Target, the U6 snRNA-associated Sm-like protein LSm5 from Mesangiospermae (possibly a single domain of it): MAANNPSQLLPSELIDRCIGSKIWVIMKGDKELVGTLRGFDVYVNMVLEDVTEYEITAEGRRITKLDQILLNGNNIAILVPGGSPDPE
Starting binder, a 90-residue miniprotein: DYDVPLILFYNLGDGAKVEVVIRLPRVNEIRLRRFIRAARRVFWPPDDGGDDDDDDEIDEEAFEELKEFLKGNPEALKVLEEFFEEIRRR

A model of the two together, with the target as the first chain:
């Protein structure tokens, strides 16, 4: 059967497909994260593992490594499944 | 050439949260990075410590770049247009 929903994917369905895979998270501020998605809730609060955080500061880019974090969904601007964290 | 689905989050003027799936056809890493940078500039402009009203002004170059990326997605273009009008309202 051919695919029947080429552009009807709900946000939660797309995120669910990322569980166990890398996801690139663009935050509302000058922060970006790449990590492995372990779970999320209806508010898109997310548990990430093996996280690399990129923060743009007046002094340049700051990179932080984190083992596991809980992200507040209110701080998320863009989610990109599969993650390509190569900042400029 | 691959399709990249992403989820855009933004707030309406009344505080309502919107989540939109946008599919970017046939992008590479360079074009994807450019889309994301443009989207952040339009929807979540950085706070550079400047004047409090500079956020009312949309980066016209970023806006046009987003429109180019979204030509095949009229629903996403409508989202962009509605957001632009809300920003200009002051």

LSm5 belongs to the family of Sm-like proteins, which assemble into rings that bind RNA. Every structure and every outcome below was computed; nothing here was measured in a laboratory, and whether any of these designs really binds is unknown.

The site was largely greasy, with charge at one edge. In the starting design, strand 1 of the binder paired with a target strand: binder Ile7 and Phe9 made backbone-to-backbone hydrogen bonds with the target's Leu79 and Ala77. Side chains from that strand met the target's Leu14, Ile78 and Val80. Helix 1 of the binder lay over the target's Trp24 and Ile26, and its Arg33 and Arg40 reached the acidic Glu32. Strand 2 added contacts to the target's Leu9, Pro11 and Leu14.

Each mutant was built from the best design so far, called the baseline. A mutant that scored better became the new baseline, with all its changes.

## Mutant 1: positions 11, 19 and 32

This mutant carried tryptophan in place of Asn11, aspartate in place of Glu19 and tyrosine in place of Leu32. It was far inferior to the baseline by the score, so the baseline stayed. Asn11, on strand 1, had made no lasting contact with the target. Glu19, on strand 2, had rested against the target's Pro11, and Leu32, on helix 1, against its Trp24. The mutant's predicted placement was too uncertain to read any new contacts. The bulkier rings at 11 and 32 may have fitted poorly, but the three changes cannot be separated.

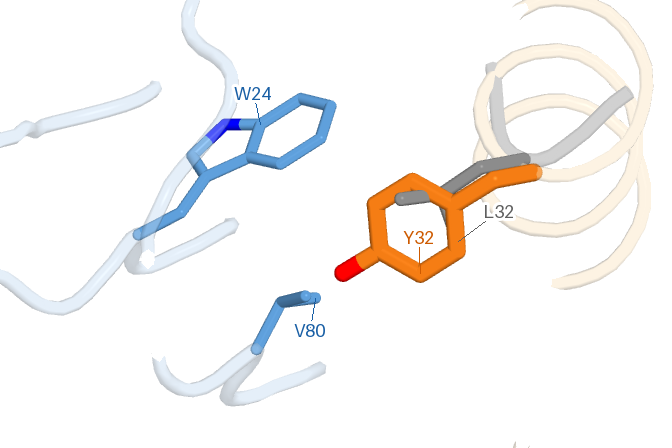
Tyrosine in place of the binder's Leu32, laid onto the earlier design's pose, with the old side chain gray, the new one orange and the target's Trp24 and Val80 blue. Only one of the repeated predictions is pictured each time, with dashes for its possible hydrogen bonds; only those that persist from model to model count as bonds in the text.

## Mutant 2: positions 33 and 40

Two helix 1 changes came together: threonine in place of Arg33 and asparagine in place of Arg40. By the score the mutant was far inferior, and the baseline was kept. Arg33 had lain against the target's Trp24, formed a salt bridge with Glu32 and hydrogen-bonded to the backbone of Asp86. Arg40 had covered Ile26, bonded to the backbone of Gly29 and formed salt bridges with Asp30 and Glu32. Again the predicted placement was unreliable. Both replacements are short and uncharged, so the likely cost was the loss of positive charge facing the target's acidic residues.

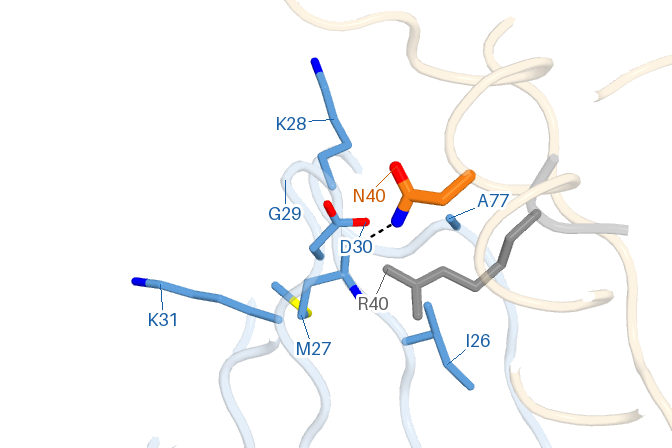
Asparagine in place of the binder's Arg40, near the target's Ile26, Gly29 and Asp30.

## Mutant 3: position 39

The only change was leucine in place of Ala39, on helix 1. The mutant was superior to the baseline by the score and became the new baseline. Ala39 had made only slight contact with the target's Ile78, whereas Leu39 lay firmly against it. The larger greasy side chain probably covered more of that greasy residue. Other contacts moved too: binder Pro5 exchanged the target's Leu14 for Pro81, and Asn11 now hydrogen-bonded to the backbone of Asn74.

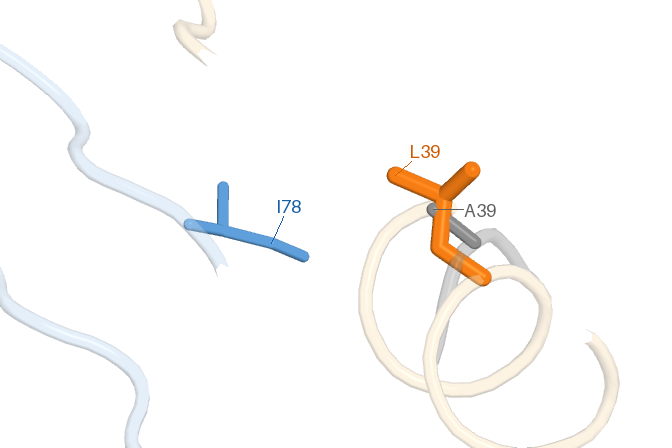
Leucine in place of the binder's Ala39, beside the target's Ile78.

## Mutant 4: positions 9, 11 and 36

Here alanine stood in place of Phe9, serine in place of Asn11 and valine in place of Ile36. The result was inferior by the score, and the baseline did not change. On strand 1, Phe9 had filled the space beside the target's Val44, Ile76 and Leu79; Ala9 kept only the backbone bond with Ala77. Ser11 lost the hydrogen bond to the backbone of Asn74. Val36, on helix 1, still met Trp24 and Ile26, as isoleucine had. The small alanine probably left greasy surface uncovered, though the loss at position 11 may have counted as well.

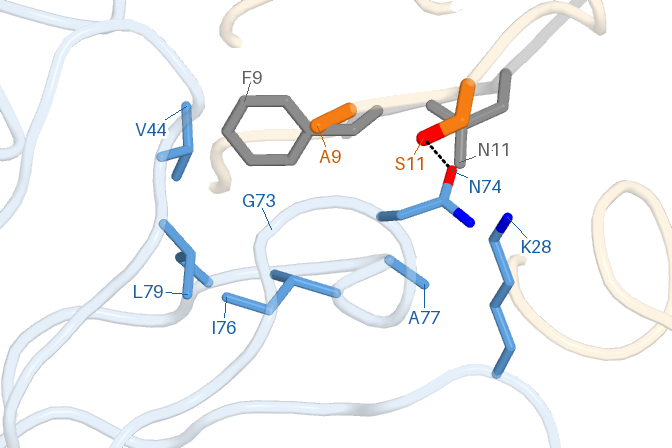
Alanine in place of the binder's Phe9 and serine in place of Asn11, near the target's Val44, Asn74, Ile76 and Leu79.

## Mutant 5: positions 11 and 12

Two neighbors on strand 1 changed, with histidine in place of Asn11 and phenylalanine in place of Leu12. This mutant proved superior by the score, and both changes were carried forward. Asn11 had hydrogen-bonded to the backbone of Asn74. His11 bonded instead to the backbone of Gly73 and also rested against Asn74. Position 12 had no lasting target contact before or after. Histidine's larger polar side chain may have helped by combining the two kinds of contact, but no mutant tested it without Phe12.

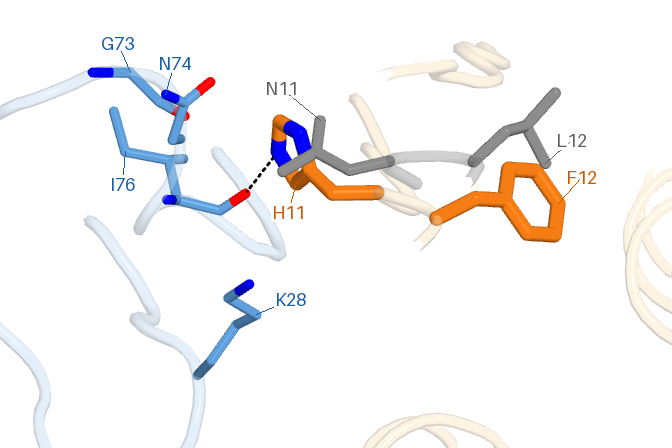
Histidine in place of the binder's Asn11 and phenylalanine in place of Leu12, near the target's Gly73 and Asn74.

## Mutant 6: positions 5, 29 and 40

Isoleucine took the place of Pro5, alanine that of Glu29 and lysine that of Arg40. Superior to the baseline by the score, the mutant passed on all three changes. On strand 1, Ile5 met both Leu14 and Pro81 of the target, where Pro5 had met only Pro81. Ala29, on helix 1, kept its contact with Pro85. Lys40 kept Ile26 and the bond to the backbone of Gly29 but lost the salt bridge with Glu32. The wider greasy contact at position 5 is a plausible source of the gain, though not an isolated one.

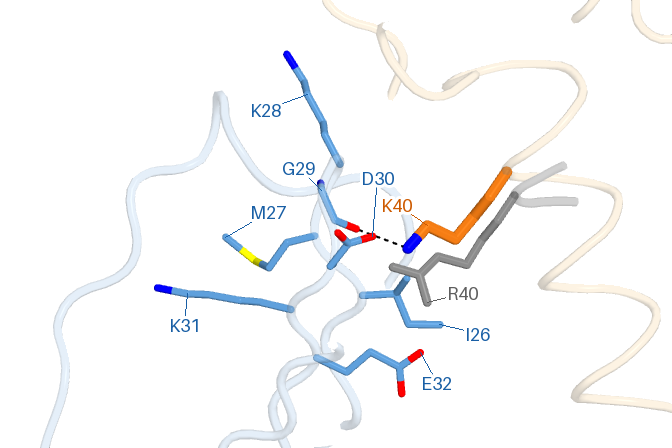
Lysine in place of the binder's Arg40, near the target's Ile26, Gly29 and Glu32.

## Mutant 7: positions 2, 5, 17 and 38

Four changes were combined: arginine in place of Tyr2, alanine in place of Ile5, leucine in place of Lys17 and leucine in place of Ala38. The mutant was level with the baseline by the score, and the baseline stayed. Ala5 made only faint contact where Ile5 had lain against the target's Leu14 and Pro81, and Leu17 lost a hydrogen bond to the backbone of Val42. Arg2 and Leu38 made no lasting contact. Meanwhile, binder Leu6 and Ile7 gained greasy contacts, which may have offset the losses.

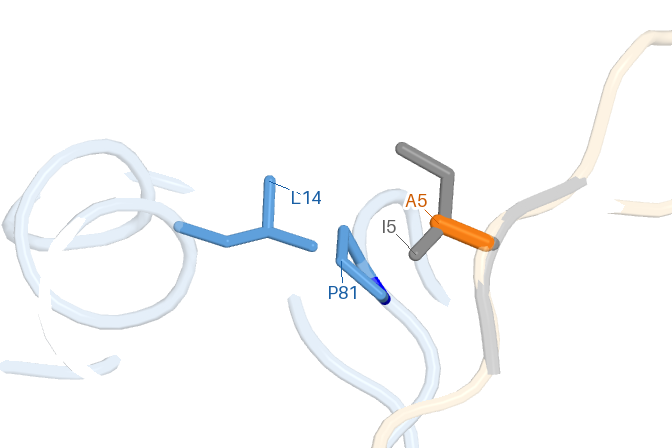
Alanine in place of the binder's Ile5, beside the target's Leu14 and Pro81.

## Mutant 8: positions 9 and 33

This pair put aspartate in place of Phe9 and phenylalanine in place of Arg33. It came out far inferior by the score, leaving the baseline untouched. Asp9 gave up the greasy contacts with Val44, Ile76 and Leu79 and the backbone bond with Ala77, forming a salt bridge with the target's Lys28 instead. Phe33 still lay against Trp24 and added Pro85 and Pro87, but the salt bridges Arg33 had made with Glu32 and Asp86 were gone. The whole binder also shifted, and Ile7 lost its backbone bond with Leu79. A charged side chain among greasy neighbors probably contributed.

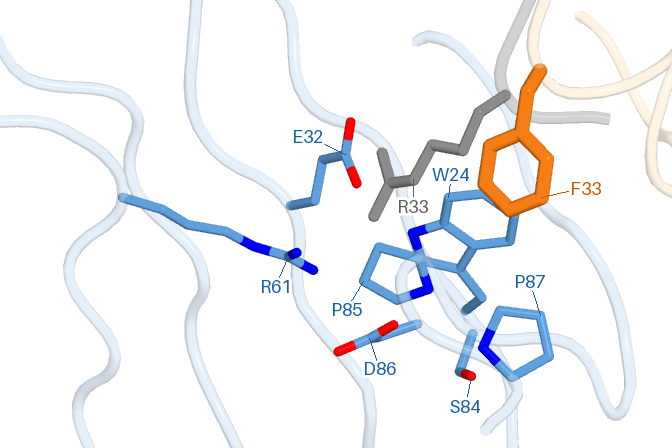
Phenylalanine in place of the binder's Arg33, near the target's Trp24, Glu32, Pro85 and Asp86.

## Mutant 9: positions 8, 21, 29 and 40

The changes were alanine in place of Leu8, serine in place of Val21, glutamate in place of Ala29 and tyrosine in place of Lys40. By the score this mutant was far inferior, so it was set aside. Ala8 and Ser21 made only faint contact where larger greasy side chains had met Ile78, Pro11 and Leu14, and Glu29 lost Pro85. Tyr40, by contrast, gained contacts with Ala77 and Ile78 and a bond to the backbone of Met27. Lost greasy cover on the two strands probably outweighed those gains.

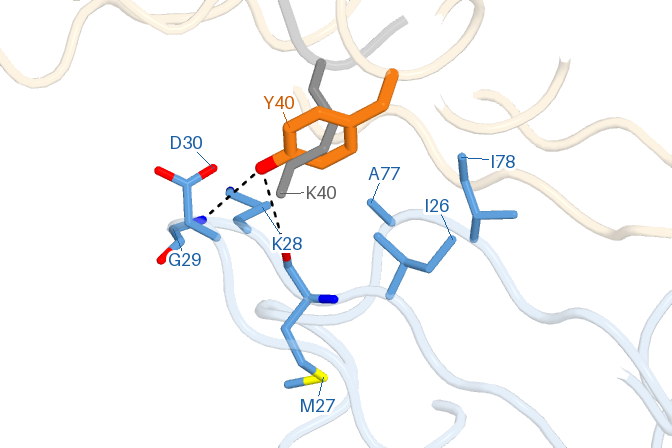
Tyrosine in place of the binder's Lys40, near the target's Ile26, Gly29, Ala77 and Ile78.

## Mutant 10: position 11

A single change placed proline in place of His11, on strand 1. The mutant was inferior to the baseline by the score, and histidine stayed. Pro11 still touched the target's Lys28 and Asn74, as His11 had, but the hydrogen bond to the backbone of Gly73 disappeared. Proline's side chain has no polar group to replace it, which probably explains the drop. A new bond from binder Lys17 to the backbone of Tyr43 did not make up the difference.

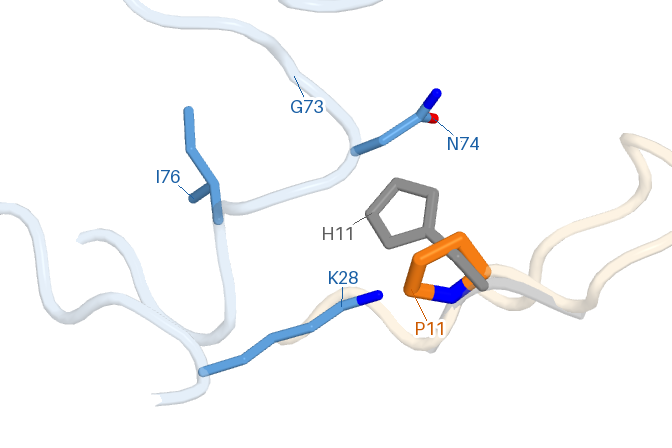
Proline in place of the binder's His11, near the target's Lys28, Gly73 and Asn74.

## Mutant 11: positions 5, 6 and 75

Leucine replaced Ile5, tyrosine replaced Leu6 and methionine replaced Glu75. The outcome was inferior by the score, and the baseline held. Leu5 kept the target's Leu14 but lost Pro81. Tyr6 traded Ile78 for Val80. Position 75, on helix 3, made no lasting contact in either design. Binder Ile7, Ala29 and Leu32 each lost a greasy contact too, so reduced greasy cover is a reasonable inference, with no way to divide the blame.

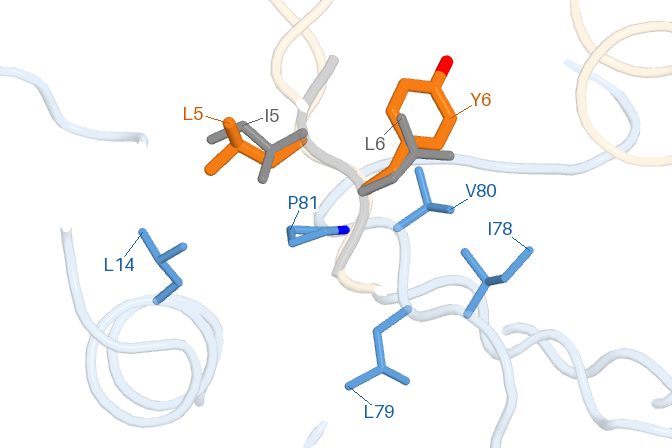
Leucine in place of the binder's Ile5 and tyrosine in place of Leu6, near the target's Leu14, Ile78, Val80 and Pro81.

## Mutant 12: positions 2, 9 and 73

In this mutant arginine stood in place of Tyr2, leucine in place of Phe9 and aspartate in place of Asn73. It was neither superior nor inferior by the score, and the baseline remained. Arg2, in the loop before strand 1, hydrogen-bonded to the backbone of Gly83, where Tyr2 had only brushed Pro85. Leu9 kept every contact listed for Phe9, including the backbone bond with Ala77. Position 73 stayed clear of the target. Leucine, also large and greasy, seems a tolerable substitute here.

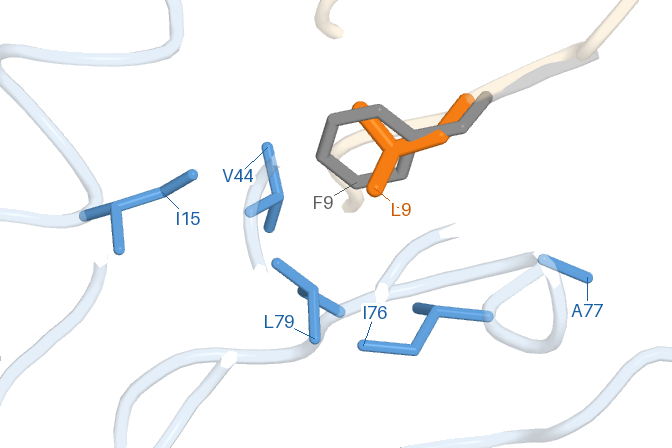
Leucine in place of the binder's Phe9, near the target's Val44, Ile76, Ala77 and Leu79.

## Mutant 13: positions 1, 2, 20 and 57

Proline in place of Asp1, arginine in place of Tyr2, alanine in place of Val20 and arginine in place of Glu57 were tried together. The mutant was superior by the score, and all four changes entered the baseline. Only position 2 touched the target: Arg2 again hydrogen-bonded to the backbone of Gly83. Binder Ile7 also regained the target's Pro11. Because the same arginine bond had accompanied a level result before, it does not account for the gain by itself, and the contacts leave the rest unexplained.

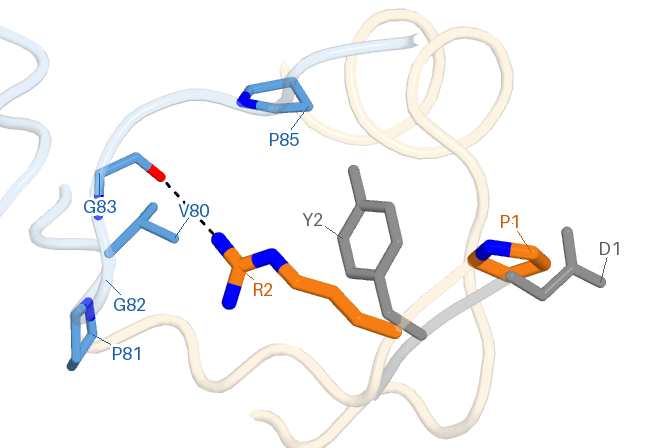
Arginine in place of the binder's Tyr2 and proline in place of Asp1, near the target's Gly82, Gly83 and Pro85.

## Mutant 14: positions 9, 21 and 23

Methionine in place of Phe9 was joined by phenylalanine in place of Val21 and leucine in place of Arg23. Judged by the score, the mutant was inferior, and the baseline was retained. Met9 preserved all of Phe9's listed contacts. On strand 2, Phe21 kept Leu14 but lost the target's Pro11, while Leu23 lost the light contacts Arg23 had made with Pro6, Ser7, Leu9 and Leu14. The losses on strand 2 are the likelier cause, though the contacts alone cannot rule out a cost from methionine.

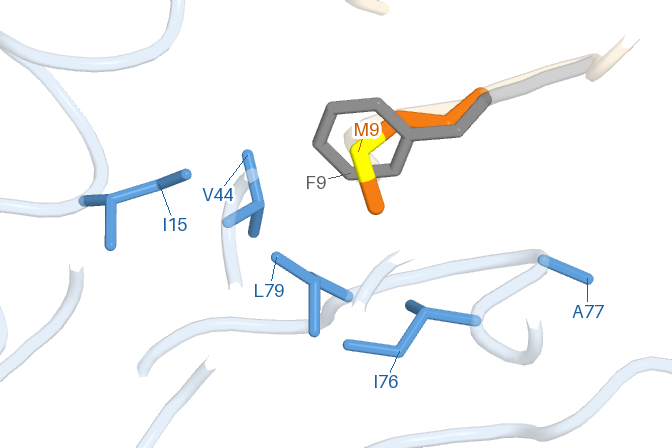
Methionine in place of the binder's Phe9, near the target's Val44, Ile76, Ala77 and Leu79.

## Mutant 15: positions 32 and 40

Two changes on helix 1 put arginine in place of Leu32 and proline in place of Lys40. Far inferior by the score, the mutant did not displace the baseline. Arg32 lost the target's Trp24 and Pro85 altogether. Pro40 met Ala77 and Ile78 but gave up Ile26 and the bond to the backbone of Gly29. Elsewhere, binder Arg37 found Glu32 but also came near the target's Arg61, which carries the same charge. Swapping a greasy side chain for a charged one at 32 probably hurt, but proline at 40 may have hurt as well.

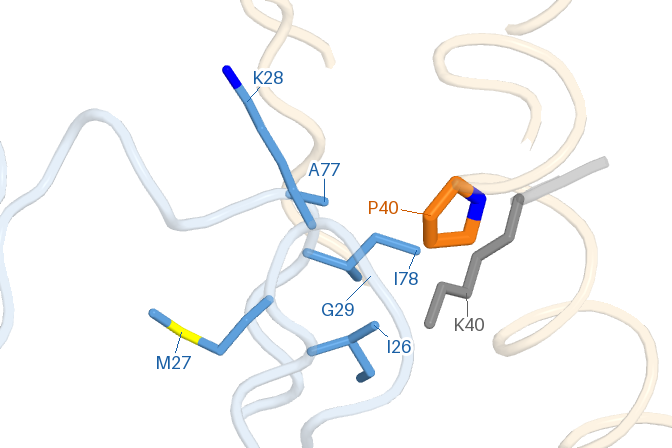
Proline in place of the binder's Lys40, near the target's Ile26, Gly29, Ala77 and Ile78.

## Mutant 16: positions 5, 17, 26 and 51

This mutant had proline in place of Ile5, methionine in place of Lys17, asparagine in place of Arg26 and glutamate in place of Asp51. It was inferior by the score, and nothing was carried forward. Pro5 held on to Pro81 but lost the target's Leu14. Met17, on strand 2, lost the light contacts lysine had made with Val42, Tyr43 and Val44. Positions 26 and 51, both in loops, did not touch the target. The narrower greasy contact at 5 may have contributed, alongside the loss at 17.

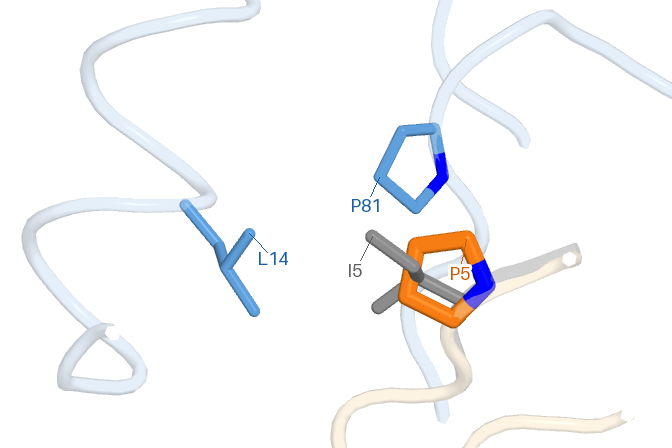
Proline in place of the binder's Ile5, beside the target's Leu14 and Pro81.

## Mutant 17: positions 7, 11 and 39

The changes were valine in place of Ile7, methionine in place of His11 and aspartate in place of Leu39. The mutant was far inferior to the baseline by the score, and the baseline stood. Val7 kept its greasy contacts and its backbone bond with Leu79. Met11 lost the hydrogen bonds His11 had made to the backbone of Gly73 and Ile76, and Asp39 lost Ile78. The binder also shifted on the target. Charge in place of a greasy side chain at 39 was probably one cause, but it was not tested alone.

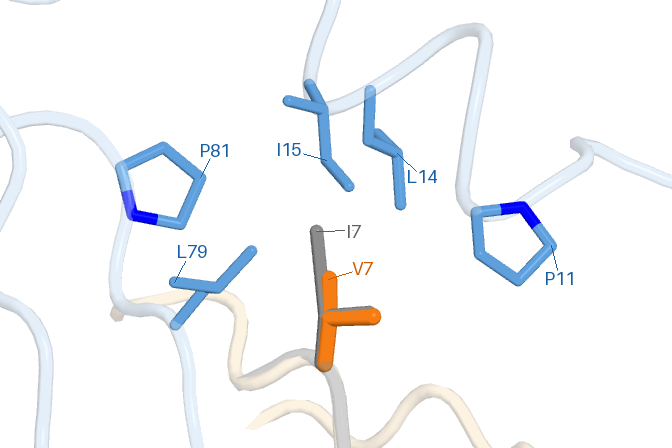
Valine in place of the binder's Ile7, near the target's Pro11, Leu14 and Leu79.

## The best design and what the target wants

The best design overall was mutant 13, far superior to the starting design by the score, with a confidently predicted interface.

Final binder: PRDVILILFYHFGDGAKVEAVIRLPRVNAIRLRRFIRALKRVFWPPDDGGDDDDDDRIDEEAFEELKEFLKGNPEALKVLEEFFEEIRRR

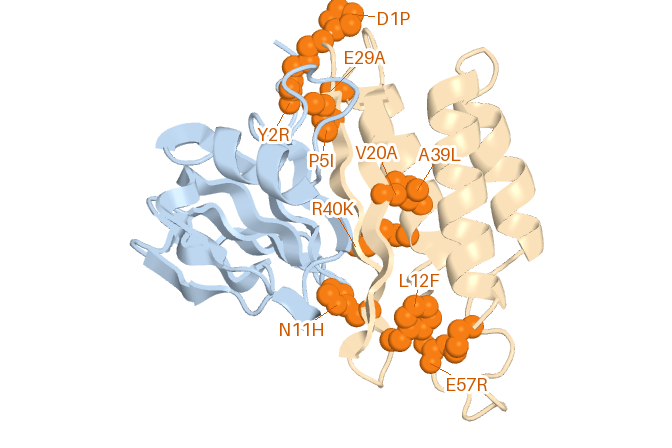
The whole final complex, with the target pale blue, the binder pale orange and the side chains that differ from the start shown as orange spheres.

The predictions favor a binder that pairs a greasy strand with the target's strand around Ala77 and Leu79, then lays a helix across Trp24, Ile26 and Ile78. Only two changes were tested alone: leucine at 39, which helped, and proline at 11, which hurt. The other lessons come from combined changes and are less certain.

Along strand 1, positions 5 to 9 suit greasy side chains. Isoleucine at 5 reached both Leu14 and Pro81; leucine and proline there came with inferior results, though alanine came with a level one. Position 9 favors a large greasy side chain: phenylalanine was kept and leucine was tolerated, while alanine and aspartate appeared only in inferior mutants. Position 11 favors a polar side chain that can bond to the target backbone near Gly73, and histidine served best.

On helix 1, positions 32 and 39 call for greasy side chains against Trp24 and Ile78. Positive charge at 33 suits the target's Glu32 and Asp86, and lysine at 40 suits Ile26 and the backbone of Gly29. On strand 2, valine at 21 fits beside Pro11 and Leu14.

The things to avoid, as far as these predictions go, are acidic side chains at 9 and 39, arginine at 32, and the loss of positive charge at 33. Keeping contacts is not a guarantee either: methionine at 9 and valine at 7 kept theirs in mutants that still scored worse.